# Substitutions in a minibinder against a cystatin domain-containing protein

Our starting design was a helical minibinder of 89 residues, modelled against a eukaryotic cystatin domain-containing protein.

Starting design: SVRSEEDLKRRAARAGPEDLSTEEGVKLYLAKRLLFQVELAVDMYRSGEITREDLEEHAEELKRVVENNMREYYPYFREYVLRRLREAQ

Target: MSSVSKNQMGPVKDVDPKIAEIVSTREIKHAAIHALHEKHRENKMHKFVEDNFQEHVQAWKPLKYAEEVVAYGVNYFVKVQIAPTLCVHIRVHRQKHHDVWDFYSLHETIKHNQATCIWTIDEPLVYFNA

In silico complex, binder last:
Amino acid sequence: MSSVSKNQMGPVKDVDPKIAEIVSTREIKHAAIHALHEKHRENKMHKFVEDNFQEHVQAWKPLKYAEEVVAYGVNYFVKVQIAPTLCVHIRVHRQKHHDVWDFYSLHETIKHNQATCIWTIDEPLVYFNA
Amino acid sequence: SVRSEEDLKRRAARAGPEDLSTEEGVKLYLAKRLLFQVELAVDMYRSGEITREDLEEHAEELKRVVENNMREYYPYFREYVLRRLREAQ
């Protein structure tokens, strides 16, 4: 008989105004977009030059989220639109005893044999731990 | 550039919102926040709120965040985490 893992991601929901506001703070948004551009620069993807940084900041729109309650806080997994057809999936952590939220990571996947952090709007938000 | 655990801690402590316009500033600000999270995790463990397993899991997660986003800081952050976990035993 198997037991339920304490580190399971909950159901995916549409963002609410509070989550959208928090994820759109300068601290989280800029950390995520810098991480995206650094990762894709390493993969030689020309569409992520500095001019695109401001475009992604301006297009930033959280769409869906899920949460994972852990002993030391809550992890949030958020699908964020960064261009008309493109999204990133980010992981943000809320500290247990403080209403403090920190960017952790982008969800990386393999497309056409190349690492990428770019997802389409229609691709599902799923658990990741890295 | 950062050359020690103490140098990382000193530079991260000075980071603030005004530094978020540059890649280096973002990295130092994030490092500041992650250093705080290590201390919070140690405090929760020492108070009995979380288990040793929880502390180690969270520490590995924080190290991964640094490795993924601030790779140049990783050796020093790892050194810090290892020391704090030993001190918390």

The binder's second helix ran from the target's helix, around A31 and H34, across the strands bearing D102 and Y104. Its third helix lay against target Y72 and Y104, and the loop between the two met K96 and H97.

Every structure and binding effect here was computed, not measured. Each variant was compared with the template, the best design up to that point, and all substitutions were in the binder.

## 1. Y29I+L30E

Y29 packed against target E27, while L30 grazed F103. Replacing both was predicted to weaken binding greatly, and no reliable pose emerged. Lost aromatic packing or a new charge near a greasy patch could have been responsible.

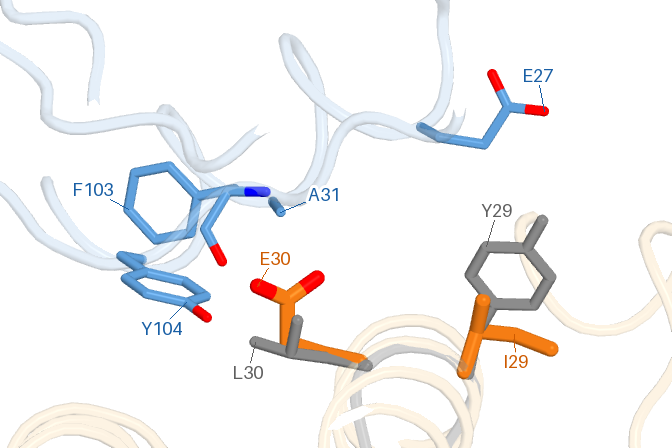
Y29I+L30E overlaid on the template pose near target E27 and F103, with old side chains gray, new ones orange and target residues blue. Each close-up shows one of several predicted models, with close polar atoms joined by dashes; some don't hold up in repeat predictions, and the text doesn't count them.

## 2. V26I

V26 rested on A31 and H34 of the target's helix. Isoleucine left predicted binding about the same. It kept both contacts, suggesting room for an extra carbon but no reward, while binder E23 lost its salt bridge to R41.

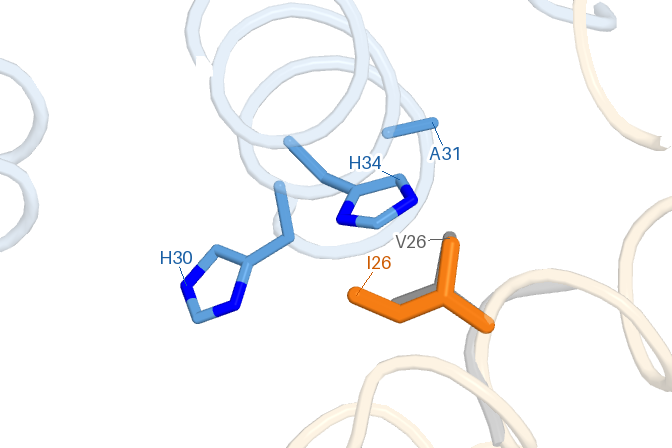
V26I beside target H30, A31 and H34.

## 3. Q37Y

Q37 packed on target Q95 and hydrogen-bonded to D102 and Y104. Tyrosine was computed to be highly unfavorable. The binder adopted a different pose, with Y37 bonding to D102 and the F103 backbone. The ring probably did not fit where the slimmer amide had.

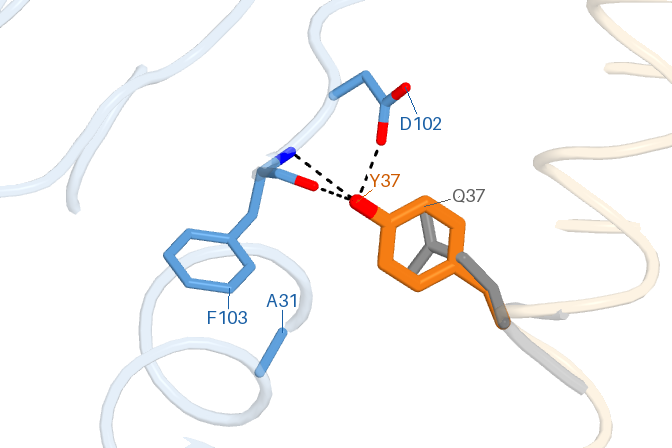
Q37Y near target A31, D102 and F103, with the old binder overlaid on the new pose.

## 4. K27A+L62A

K27 formed a salt bridge with target E38, and L62 packed on Y104. With both cut to alanine, predicted binding weakened sharply and the placement became uncertain. Losing either the charge pair or the hydrophobic cover might explain this.

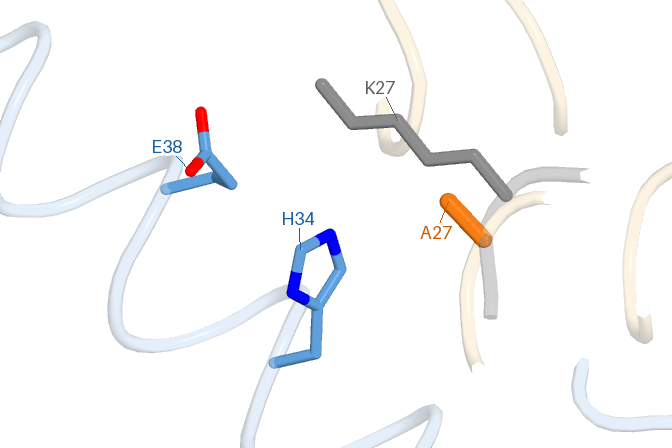
K27A beside target H34 and E38.

## 5. R33W+E49N

R33 paired with target D102, while E49 formed a salt bridge to K96 and a hydrogen bond to H97. The combination was computed to be very unfavorable, with no dependable pose. Both substitutions removed a complementary charge, so neither could be singled out.

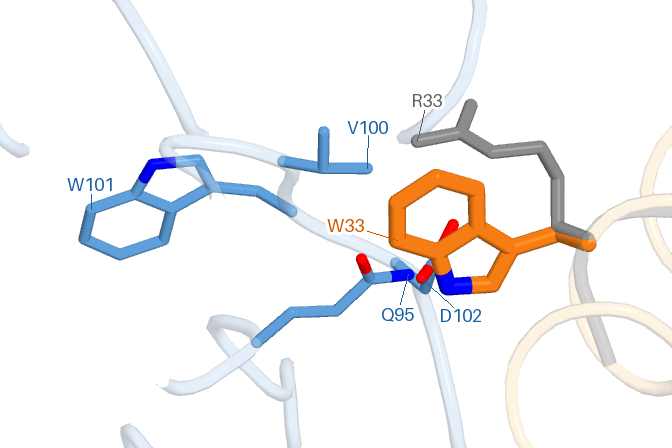
R33W overlaid on the template pose near target Q95, V100 and D102.

## 6. E49L

Here only E49, the partner of target K96 and H97, changed. Leucine was predicted to weaken binding severely. No convincing pose remained, plausibly because a hydrocarbon side chain can supply neither polar interaction.

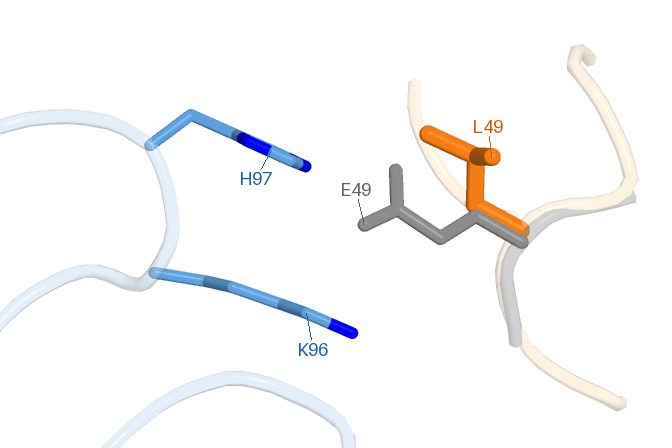
E49L overlaid on the template pose beside target K96 and H97.

## 7. E49P

The same glutamate, facing target K96 and H97, became proline. This too was computed to be strongly unfavorable, leaving the pose unresolved. Proline may have strained the loop, but lost charge was the feature shared with leucine and asparagine.

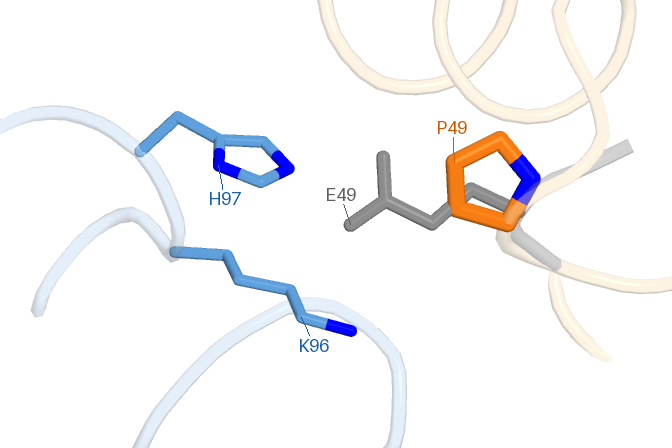
E49P overlaid on the template pose beside target K96 and H97.

## 8. R33Y

R33 both packed against and formed a salt bridge with target D102. Tyrosine was predicted to weaken binding substantially, and the binder could not be placed reliably. A neutral ring apparently could not replace a flexible cation beside this aspartate.

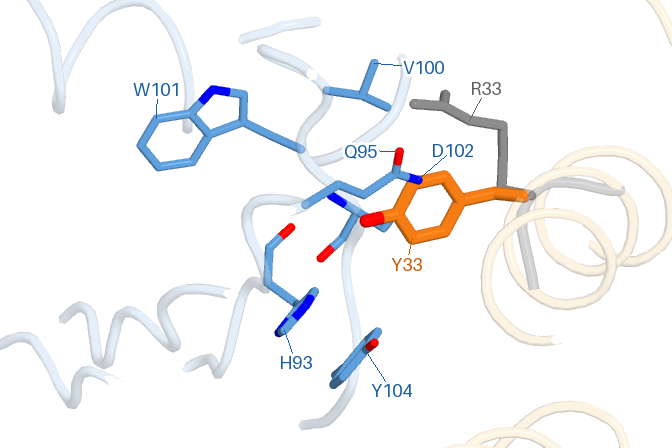
R33Y overlaid on the template pose near target Q95, D102 and Y104.

## 9. L62I+R64Y

L62 leaned on target Y104, and R64 hydrogen-bonded to N129. The computed effect was heavily unfavorable, without a trustworthy pose. Isoleucine's branching may have disturbed helix packing, or tyrosine may have lost the hydrogen bond.

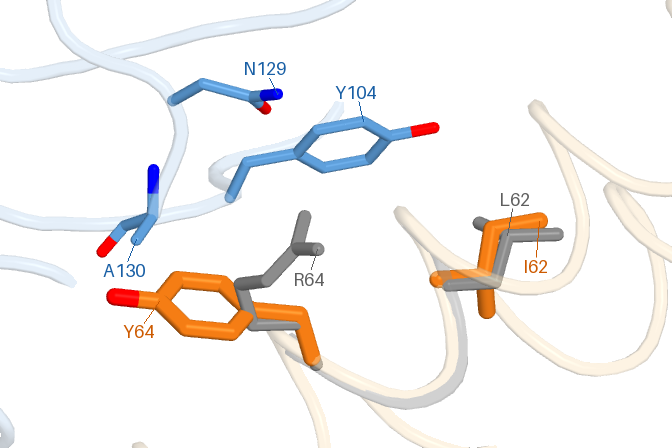
L62I+R64Y overlaid on the template pose near target Y104, N129 and A130.

## 10. T22Y+V26N

T22 had no steady target contact, whereas V26 touched A31 and H34. Together, the substitutions were computed to be roughly neutral. Y22 brushed H34, N26 kept valine's contacts, and binder L20 gained a backbone hydrogen bond to H34. Position 26 seemed tolerant of polarity.

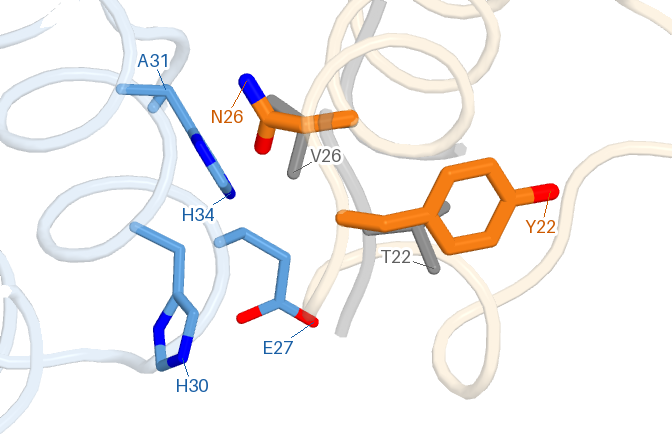
T22Y+V26N near target H30, A31 and H34.

## 11. R33G+H58L

R33 held target D102, and H58 packed against Y72. Predicted binding weakened drastically, and no clear pose was found. As with tryptophan and tyrosine, position 33 lost its charge, although H58L could also have contributed.

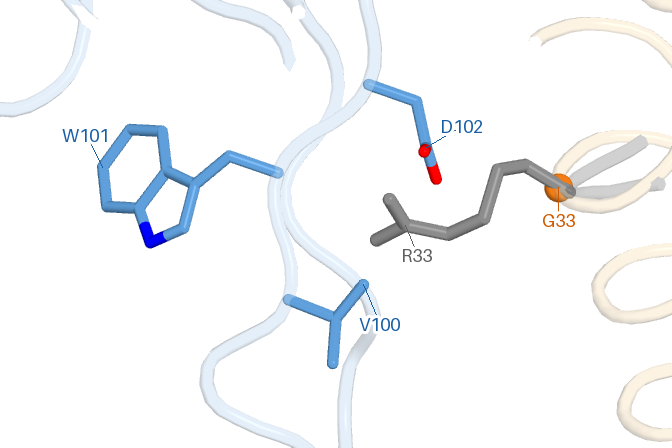
R33G overlaid on the template pose near target V100, W101 and D102.

## 12. Q37L

Q37's amide bonded to target D102 and Y104. Leucine was computed to be very unfavorable and gave no settled pose. Since it resembles glutamine in size, bulk alone could not explain both results here; the site probably needed a slim hydrogen-bonding group.

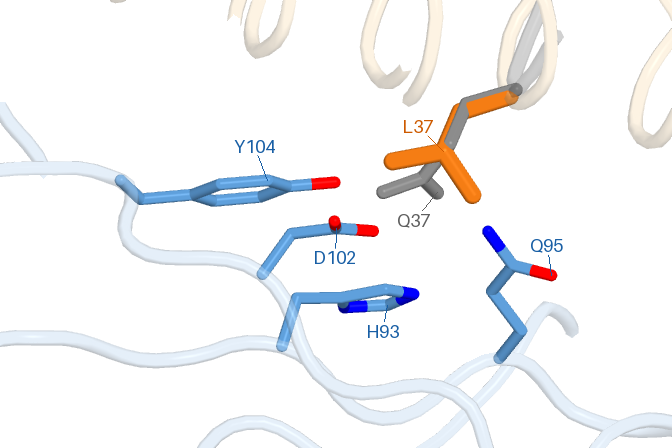
Q37L overlaid on the template pose near target Q95, D102 and Y104.

## 13. L20M

L20, in a loop, packed on target R26 and E27, with a backbone hydrogen bond to H30. Methionine was predicted to strengthen binding, and this variant became the template. M20 packed on E27 and A31, while binder P17 gained contact with E27 and L30 with A31. The unbranched chain may have let this region settle closer.

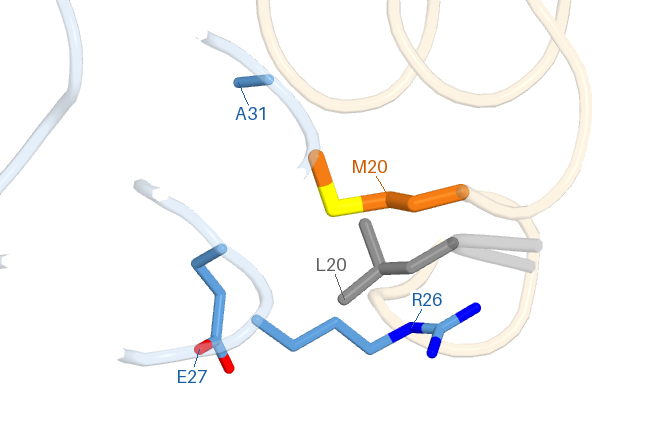
L20M beside target R26, E27 and A31.

## 14. E61D+L62M

E61 formed a salt bridge with target R91 and, like L62, packed on Y104. Predicted binding hardly moved, so the template stayed. D61 kept the bridge and, along with binder E57, hydrogen-bonded to Y72, while M62 only skimmed Y104. New polar contacts may have offset looser packing.

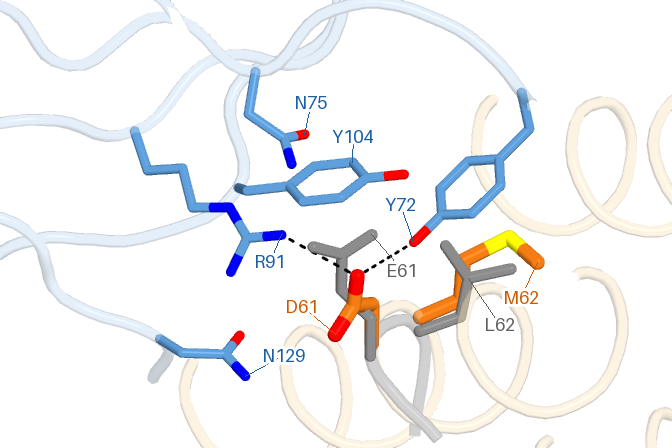
E61D+L62M near target Y72, R91 and Y104.

## 15. S21D+L30M

S21 lightly touched target R26, and L30 now packed on A31. This pair was computed to be favorable and was carried into the template. D21 formed a salt bridge with R26, while M30 reached both A31 and F103. Either the charge pair or the extended packing could have provided the gain.

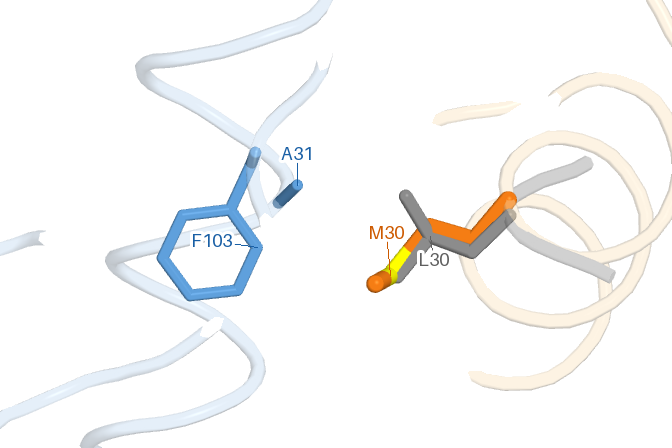
L30M beside target A31 and F103.

## 16. D54V+V65A

D54 lay against target A71, and V65 against Y104. The result was essentially unchanged predicted binding, and neither substitution was kept. V54 packed on Y72, A65 scarcely reached Y104, and binder E61 gained a hydrogen bond to Y72. Gains and losses may have cancelled.

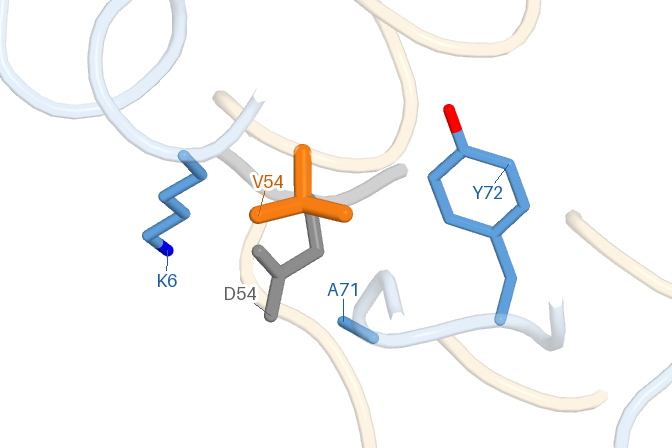
D54V near target K6, A71 and Y72.

## 17. M44Q+H58L

M44 spanned target Y72, K96 and H97, while H58 packed on Y72 and H93. The substitutions were predicted to weaken binding and were dropped. Both new side chains touched only Y72. New salt bridges from binder E53 and E57 to target K6 apparently did not compensate for the reduced packing.

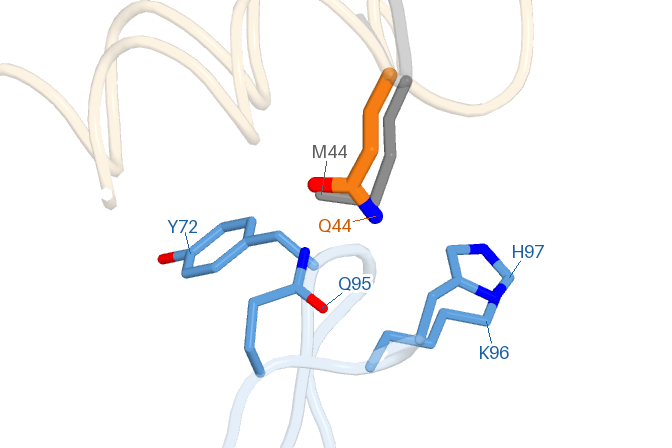
M44Q beside target Y72, K96 and H97.

## 18. H58Q

H58, against target Y72 and H93, now changed alone. Glutamine made little difference to predicted binding, and the template stood. Q58 kept only Y72, so the H93 contact seemed dispensable. That cast suspicion on M44Q in the previous variant, although leucine at 58 was never tested alone.

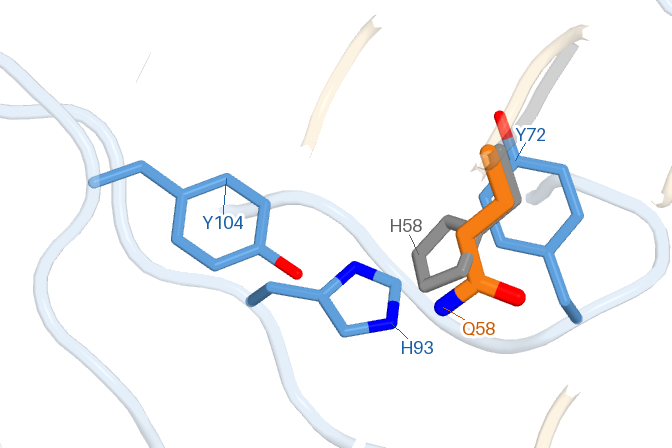
H58Q near target Y72, H93 and Y104.

## What the predictions favor

The best design was variant 15, carrying L20M+S21D+L30M. It had a confidently modelled interface and was predicted to bind much more strongly than the start.

Final design: SVRSEEDLKRRAARAGPEDMDTEEGVKLYMAKRLLFQVELAVDMYRSGEITREDLEEHAEELKRVVENNMREYYPYFREYVLRRLREAQ

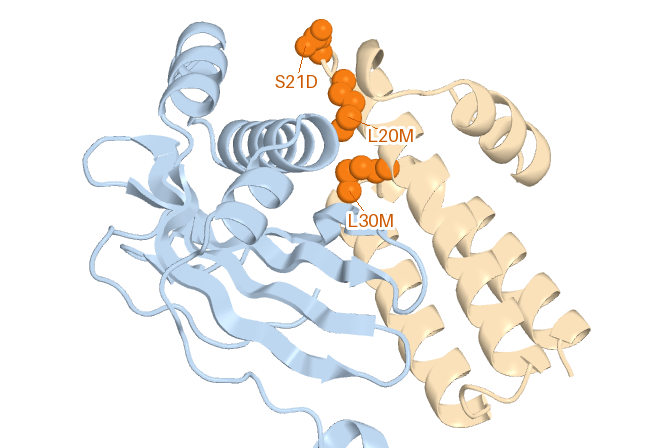
The final complex, with the target pale blue, the binder pale orange and the side chains that differ from the start as orange spheres.

The predictions favored keeping three polar anchors in the binder: arginine at 33 and glutamine at 37 facing target D102, and glutamate at 49 facing K96 and H97. Aromatic residues at 33 or 37, leucine at 37 or 49, and proline at 49 were all costly.

Along the target's helix, they favored flexible hydrophobic packing from methionine at 20 and, as a pair, aspartate at 21 opposite R26 with methionine at 30 against A31 and F103.

Evidence from paired substitutions, which was less decisive, supported keeping binder Y29, K27 and M44, an acid at 61 opposite target R91, and leucine or methionine at 62 near Y104. Positions 26 and 58 had more latitude. Overall, the modelled target preferred a binder that preserved its polar anchors and added packing and charge pairing along the target's helix.